# Mutations in a minibinder against a DUF4325 domain-containing protein

The target is a DUF4325 domain-containing protein from Gammaproteobacteria.

Target sequence: MLKIKAFDLVGKNAISMQSGTKLNDAISTALLKGEVVEIDFSGVSLYASPFFNASVGILLKDISIDDLLERMKIINCNDIGISLLNTVIQNAISYYSGQNNITDTLNKHEG

Starting binder sequence: SILRYLKEIIEEIIEYLERRARENPRIQQQLEEVRQLNEQVEDEEDIIDLLELIEEFIERVQQ

A model of the two together, with the target as the first chain:
């Protein structure tokens, strides 16, 4: 299992596409190979959609949603960050697949 | 006081971008996210990081 501290890569503000690319560079090869990655957001206080689009959303071009959810573990991310991440993932699924049935699957997981 | 001045400049940039992208609701929504981030700025590091995000928006709007 690969363990990544987001703060060491991006600092306290996970808001820009450039900072999202830094995280993506650290996690993408392992995730594509089928490894589990734990991303620790301790110390990160501000979040924005461009960060998550560039760090995680783009992964759905090459990794299925089921594999991503199985392999990517997020810890110590606040409620705003989790909400933005979920929205980014949902939008990325629609963009890369264009299939409504994937959106229905995400709604079932919200419970 | 320098933070207040910089926040005022950022507000002016946001307003400019809103006018340039008036007919793009996705950019308008993202600019509202930027405005909310500007309200949460507490120090110079926050300003530097926010300006990096704004530069990305300027490039997208001016193409």
């Amino acid at each position: 299992m690969l363990k990544i501290k987001a703060f060491d890569l991006v600092g306290k503000n996970a808001i820009s596409m450039q900072s999202g690319t830094k995280l993506n560079d650290a996690i993408s090869t392992a995730l594509l190979k089928g490894e589990v990655v734990e991303i620790d957001f301790s110390g990160v206080s501000l979040y924005a959609s461009p960060f998550f689009n560039a760090s995680v959303g783009i992964l759905l071009k090459d990794i299925s949603i089921d594999d991503l959810l199985e392999r990517m573990k997020i810890i110590n991310c606040n409620d705003i960050g989790i909400s933005l991440l979920n929205t980014v993932i949902q939008n990325a699924i629609s963009y890369y697949s264009g299939q409504n049935n994937i959106t229905d699957t995400l709604n079932k997981h919200e419970g | 006081s320098i933070l207040r001045y910089l926040k005022e400049i950022i507000e002016e940039i946001i307003e400019y971008l809103e006018r340039r992208a008036r007919e793009n609701p996705r950019i308008q929504q993202q600019l509202e996210e930027v405005r909310q981030l500007n309200e949460q700025v507490e120090d110079e590091e926050d300003i530097i990081d926010l300006l990096e995000l704004i530069e990305e928006f300027i490039e997208r709007v001016q193409q």

All structures and binding effects described here are computational predictions, not experimental findings.

## E52Y

Binder Glu52, in helix 3, hydrogen-bonds to and lies against target Ser16 and Gln18. Computed against the starting design, the first incumbent, E52Y is strongly negative for binding. The tyrosine only grazes Gln18, and binder Glu45 loses contact with target Lys12. A bulky ring probably fits this polar patch poorly.

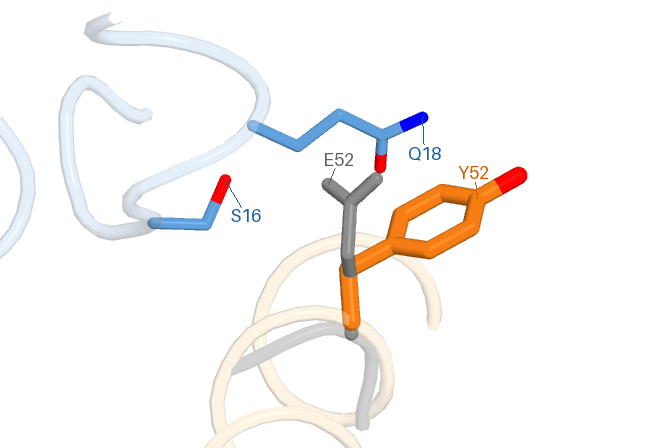
E52Y beside target Ser16 and Gln18, with the old side chain gray, the new one orange and target residues blue. Each close-up shows one of several predicted models, with close polar atoms joined by dashes; only those that persist from model to model count as bonds in the text.

## D46E and E52D

In helix 3, binder Asp46 forms a salt bridge with target Lys12 and a hydrogen bond with Asn13, while Glu52 engages Ser16 and Gln18. With D46E and E52D in place, predicted binding falls. Glu46 keeps the bridge and touches target Leu46 but gives up Asn13, and Asp52 makes no lasting contact. Both charges are conserved, so side-chain length likely matters at one site or both.

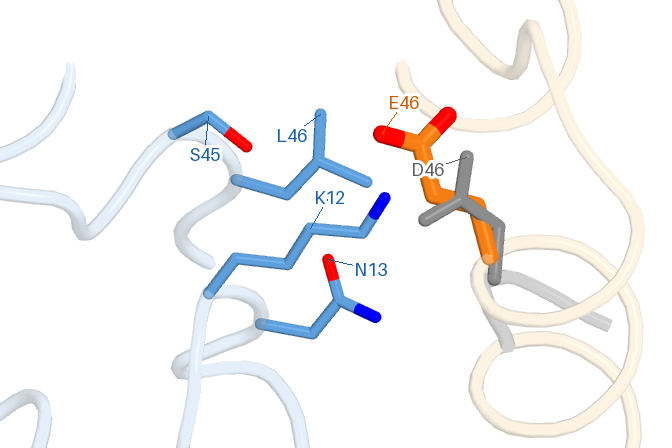
D46E with target Lys12, Asn13, Ser45 and Leu46.

## E33D and E45L

Binder Glu33, in helix 2, rests on target Ala48 and Ser49 and hydrogen-bonds to the serine, including its backbone. Glu45, in helix 3, lies against target Lys12. The E33D/E45L design is predicted to bind far more weakly than the incumbent. It cannot be placed reliably on the target. Aspartate may fall short of Ser49, or leucine may suit the lysine's charged surroundings poorly.

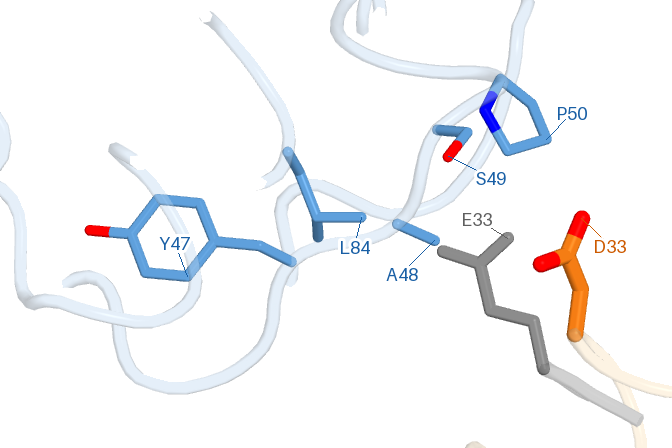
E33D, overlaid on the earlier pose, near target Ala48, Ser49 and Pro50.

## Q36Y and E52Q

Binder Gln36, in helix 2, has no lasting target contact, whereas Glu52 hydrogen-bonds to target Ser16 and Gln18. In the Q36Y/E52Q design, modelled recognition of the target is better, and both mutations pass into the new incumbent. Tyr36 brushes target Ile80, and Gln52 lies against Gln18 without the former hydrogen bonds. These modest contacts do not explain the gain, and neither mutation can be credited alone.

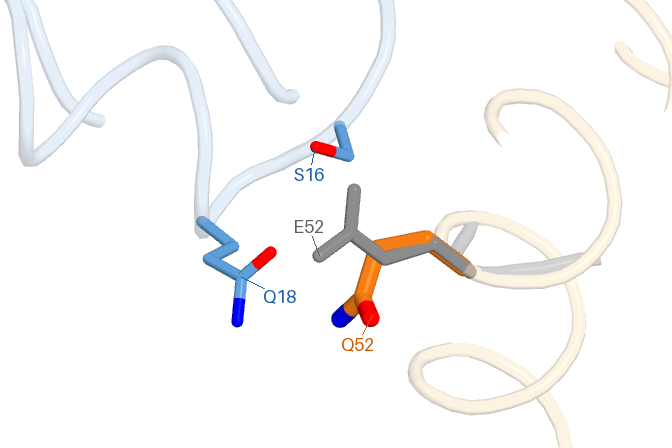
E52Q with target Ser16 and Gln18.

## L37Y and E56H

Binder Leu37, in helix 2, packs against target Ile15 and Leu46. Glu56, in helix 3, touches target Ser16 and Met17 and hydrogen-bonds to the backbone of Met17 and Gln18. In the L37Y/E56H design, the computed association is far weaker than in the incumbent. No dependable binding mode emerges. Tyrosine may crowd the hydrophobic patch, and histidine may be unable to reproduce the backbone bonds.

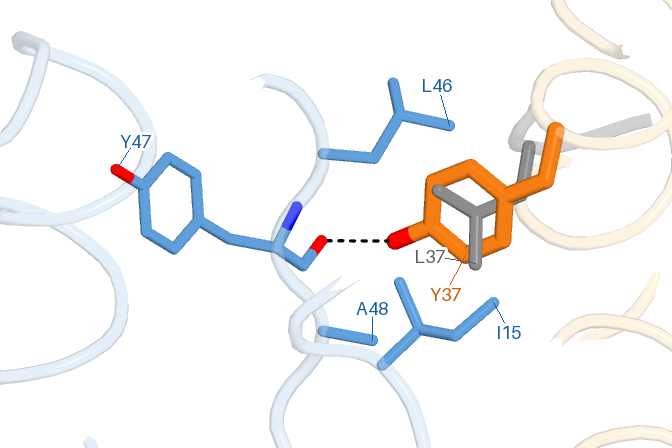
L37Y with target Ile15, Leu46, Tyr47 and Ala48.

## E8A

Binder Glu8, in helix 1, makes no persistent contact with the target. Computed against the incumbent, E8A is negative for binding. Ala8 is equally uninvolved, although binder Glu45 loses its contact with target Lys12. The cause is unclear and presumably indirect.

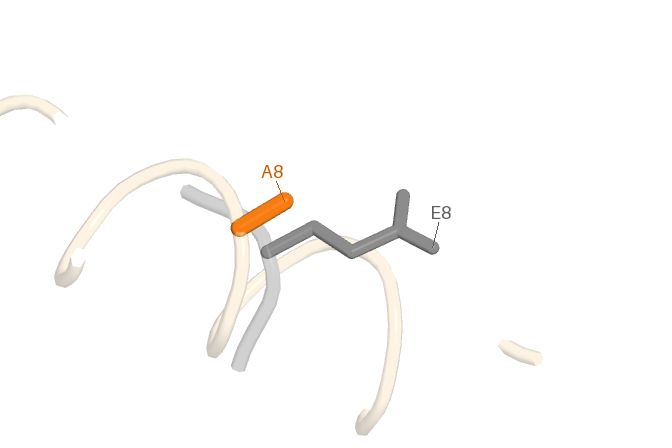
E8A, with no target residue close enough to be drawn.

## E45I and L50N

In helix 3, binder Glu45 touches target Lys12, and binder Leu50 touches target Ile15. With E45I and L50N in place, predicted binding falls steeply. The binder's position becomes uncertain. The pair removes an acid from beside a lysine and puts a polar amide against a hydrophobic residue, either of which could be costly.

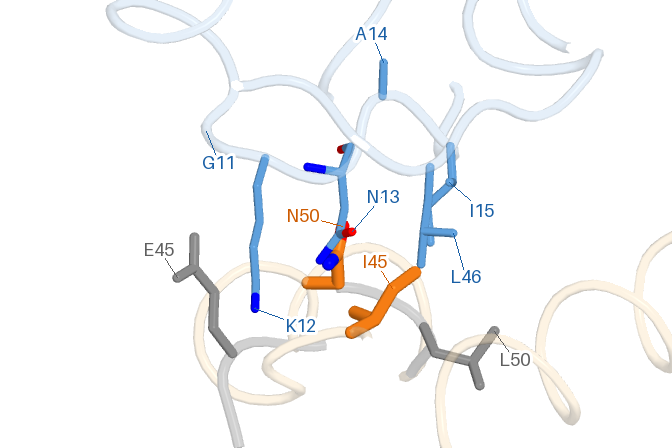
E45I and L50N, overlaid on the earlier pose, near target Lys12, Asn13 and Ile15.

## E33Y and L53A

Binder Glu33 hydrogen-bonds to target Ser49, while Leu53, in helix 3, contacts target Ile15, Ser16 and Pro50. The E33Y/L53A design is expected to bind much more weakly than the incumbent. The model finds no convincing placement. A ring is unlikely to match the carboxylate's bonding geometry, and alanine offers far less nonpolar surface than leucine.

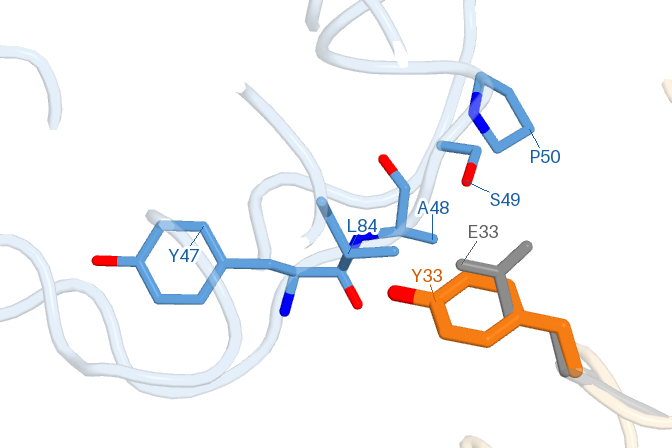
E33Y, overlaid on the earlier pose, near target Ala48, Ser49 and Pro50.

## L53A and E56L

Binder Leu53 spans target Ile15, Ser16 and Pro50, and Glu56, one helical turn along, bonds to the backbone of target Met17 and Gln18. In the L53A/E56L design, predicted recognition is far poorer. Ala53 retains Ile15 and Ser16 but loses Pro50, and Leu56 forms no stable contact. Reduced packing and missing hydrogen bonds may both contribute.

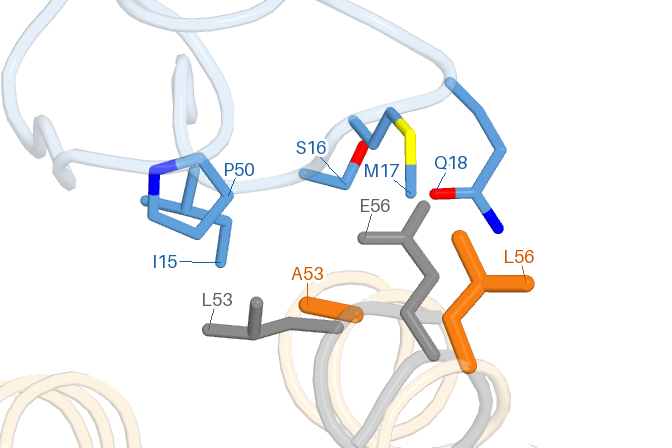
L53A and E56L with target Ile15, Ser16, Met17, Gln18 and Pro50.

## E33Q and D46T

Binder Glu33 bonds to target Ser49, and binder Asp46 to target Lys12 and Asn13. In the E33Q/D46T design, the modelled association is much weaker than in the incumbent. Gln33 keeps only a contact with target Ala48. Thr46 still hydrogen-bonds to Asn13, but the salt bridge is gone, and binder Glu45 also leaves Lys12. Neutral side chains appear unable to replace one or both acids.

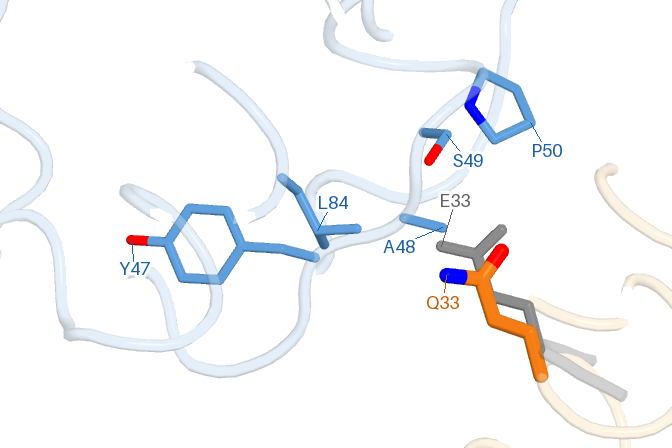
E33Q with target Ala48, Ser49 and Pro50.

## Q52N

Binder Gln52 lies against target Gln18. Computed against the incumbent, Q52N is negative for binding. Asparagine keeps the amide but is one methylene shorter, and it holds no steady contact. As with the earlier aspartate, reach is the likely problem.

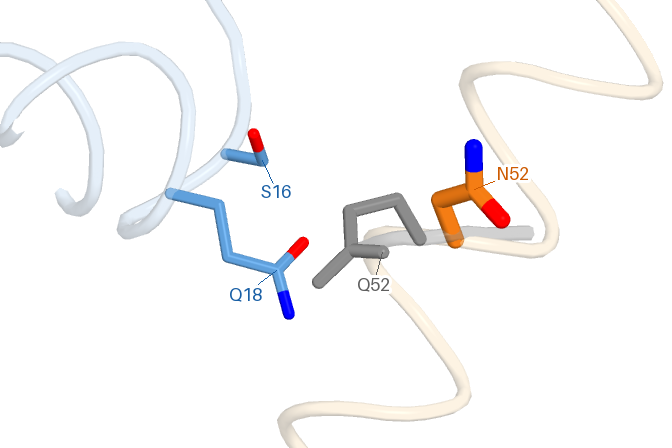
Q52N with target Ser16 and Gln18.

## L37N and D46Y

Binder Leu37 covers target Ile15 and Leu46, while binder Asp46 pairs with target Lys12 and Asn13. With L37N and D46Y in place, predicted binding drops sharply. The modelled complex is too uncertain to yield contacts. Asparagine is a poor chemical match for the hydrophobic patch, and tyrosine cannot supply the salt bridge, so either may be responsible.

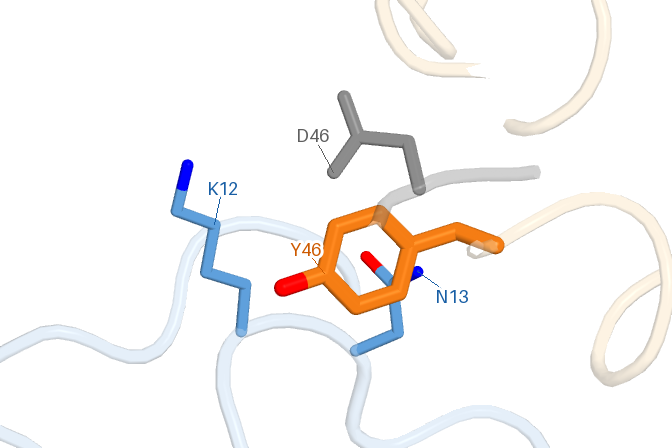
D46Y with target Lys12 and Asn13.

## E56F

Binder Glu56 hydrogen-bonds to the backbone of target Met17 and Gln18. The E56F design is predicted to bind far more weakly than the incumbent. Phe56 packs against target Met17 and Pro50, and binder Gln52 gains a hydrogen bond to target Ser16, but the backbone bonds vanish, as does the contact of binder Glu45 with target Lys12. Nonpolar packing seems a poor exchange for a carboxylate that can satisfy exposed backbone NH groups.

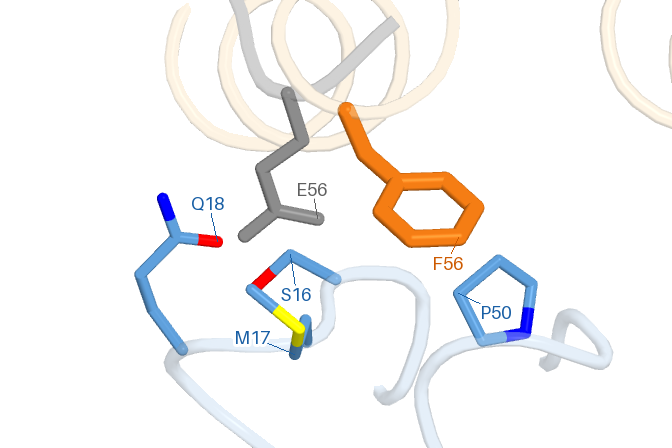
E56F with target Ser16, Met17, Gln18 and Pro50.

## E45P

Binder Glu45 sits near the start of helix 3, against target Lys12. In the E45P design, computed recognition is much poorer. No reliable arrangement of the complex is found. Proline may distort the local backbone, but like the leucine and isoleucine tried here, it also removes a negative charge beside the lysine.

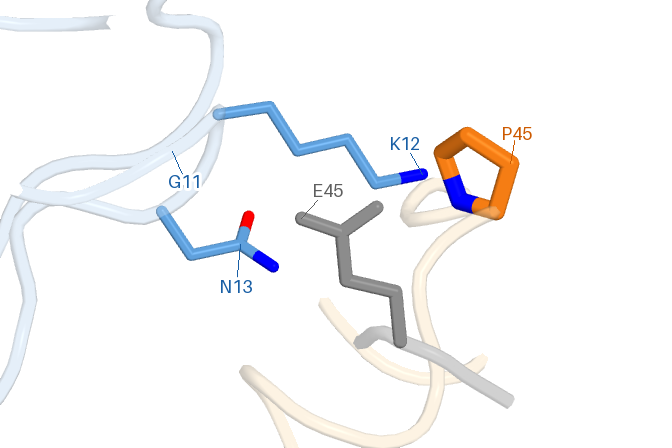
E45P, overlaid on the earlier pose, near target Gly11, Lys12 and Asn13.

## E33Q

Binder Glu33 touches target Ala48 and hydrogen-bonds to Ser49. In the design carrying E33Q alone, the predicted association is weaker than in the incumbent. Gln33 merely skims target Ala48, Ser49, Pro50 and Leu84, and binder Leu50 loses target Ile15. Since the size hardly changes, the carboxylate itself appears important. The larger loss with E33Q/D46T suggests that D46T carries its own cost.

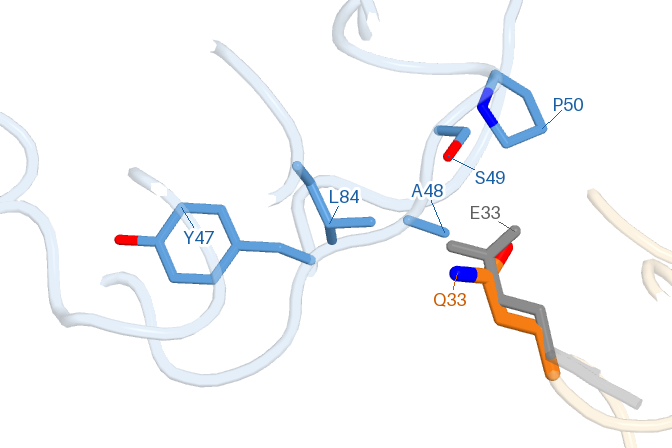
E33Q with target Ala48, Ser49, Pro50 and Leu84.

## L50G and Q52M

Binder Leu50 contacts target Ile15, and Gln52 contacts target Gln18. Computed against the incumbent, L50G with Q52M is strongly negative for binding. The binder has no well-defined placement. Glycine removes the packing side chain and may loosen helix 3, while methionine takes an amide away from a polar patch. Their effects cannot be separated.

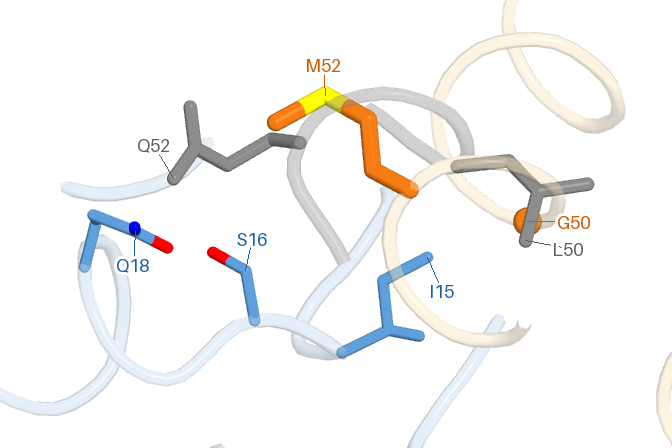
L50G and Q52M with target Ile15, Ser16 and Gln18.

## L37W and Q52Y

Binder Leu37 rests on target Ile15 and Leu46, and Gln52 on target Gln18. With L37W and Q52Y in place, expected binding falls steeply. The model offers no trustworthy complex. Tryptophan may be too large for the leucine's site, but tyrosine at position 52 already fared badly alone and could account for the loss.

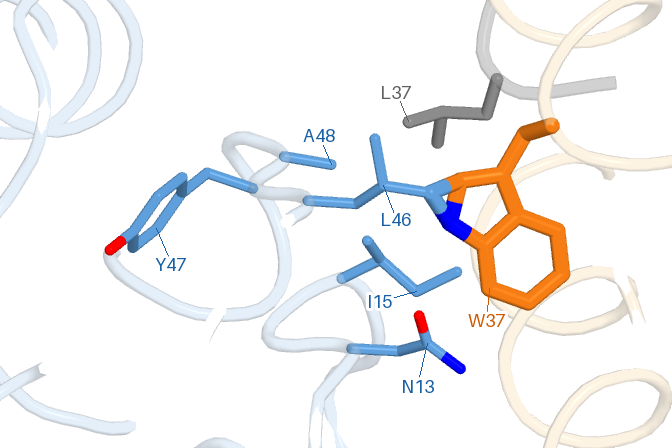
L37W with target Ile15, Leu46 and Tyr47.

## Q30L

Binder Gln30, in helix 2, has no lasting contact with the target. The Q30L design is predicted to bind more strongly than the incumbent and replaces it. Leu30 packs against target Pro50, while binder Glu33 loses target Ala48 but keeps its bonds to Ser49. Covering the nonpolar proline ring probably extends the hydrophobic interface.

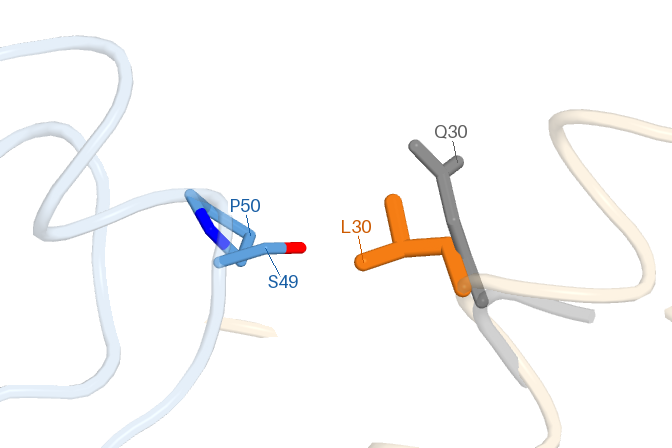
Q30L with target Ser49 and Pro50.

## L30I and E56I

Binder Leu30 touches target Pro50, and Glu56 bonds to the backbone of target Met17 and Gln18. In the L30I/E56I design, modelled recognition is far poorer. Its position on the target is unresolved. The isoleucine side chain cannot form the backbone bonds, and every other replacement of Glu56 also accompanies a large loss, so L30I need not be at fault.

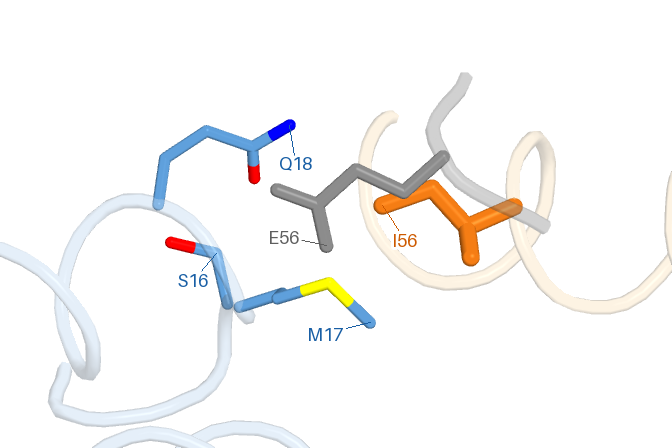
E56I with target Ser16, Met17 and Gln18.

## What the target asks of a binder

The best design carries Q30L, Q36Y and E52Q. It is predicted to bind better than the starting design, with a confidently modelled interface.

Final binder sequence: SILRYLKEIIEEIIEYLERRARENPRIQQLLEEVRYLNEQVEDEEDIIDLLQLIEEFIERVQQ

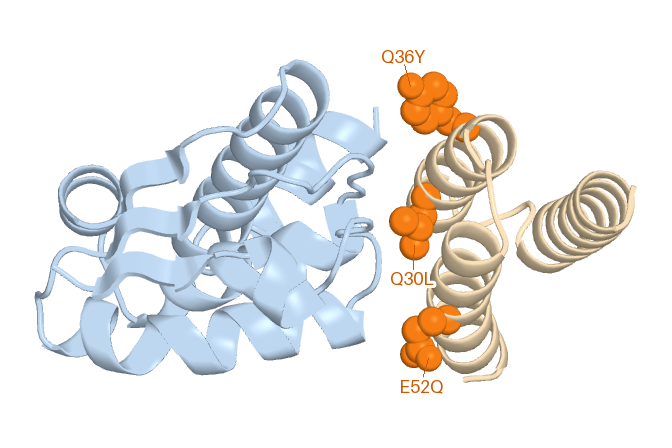
The final complex, with the target pale blue, the binder pale orange and the side chains that differ from the start as orange spheres.

The predictions favor a hydrophobic center flanked by acids, presented by helices 2 and 3. Binder leucines 37, 50 and 53 gather around target Ile15, with Leu37 also reaching target Leu46, and Leu53 and Leu30 covering target Pro50. Leu30 is the only gain traced to a single mutation. The other three leucines are changed only in paired mutations, so their individual importance is less certain.

Among the acids, the predictions favor binder Glu33 at target Ser49 and binder Glu56 at the backbone of target Met17 and Gln18. Binder Asp43, Glu45 and Asp46 surround target Lys12, while binder Asp46 and Asp49 bond to target Asn13. Asp43 and Asp49 are untested, as is binder Gln40 against target Leu46.

Binder position 52 appears to suit a long polar side chain that reaches target Gln18. Glutamine there arrives together with Tyr36, which makes no firm contact in the final complex.

The predictions argue against neutralizing the interface acids, shortening residue 52 or making it aromatic, and replacing the central leucines with small, polar or aromatic residues. They also caution that a mutation away from the interface, such as E8A, can carry a cost.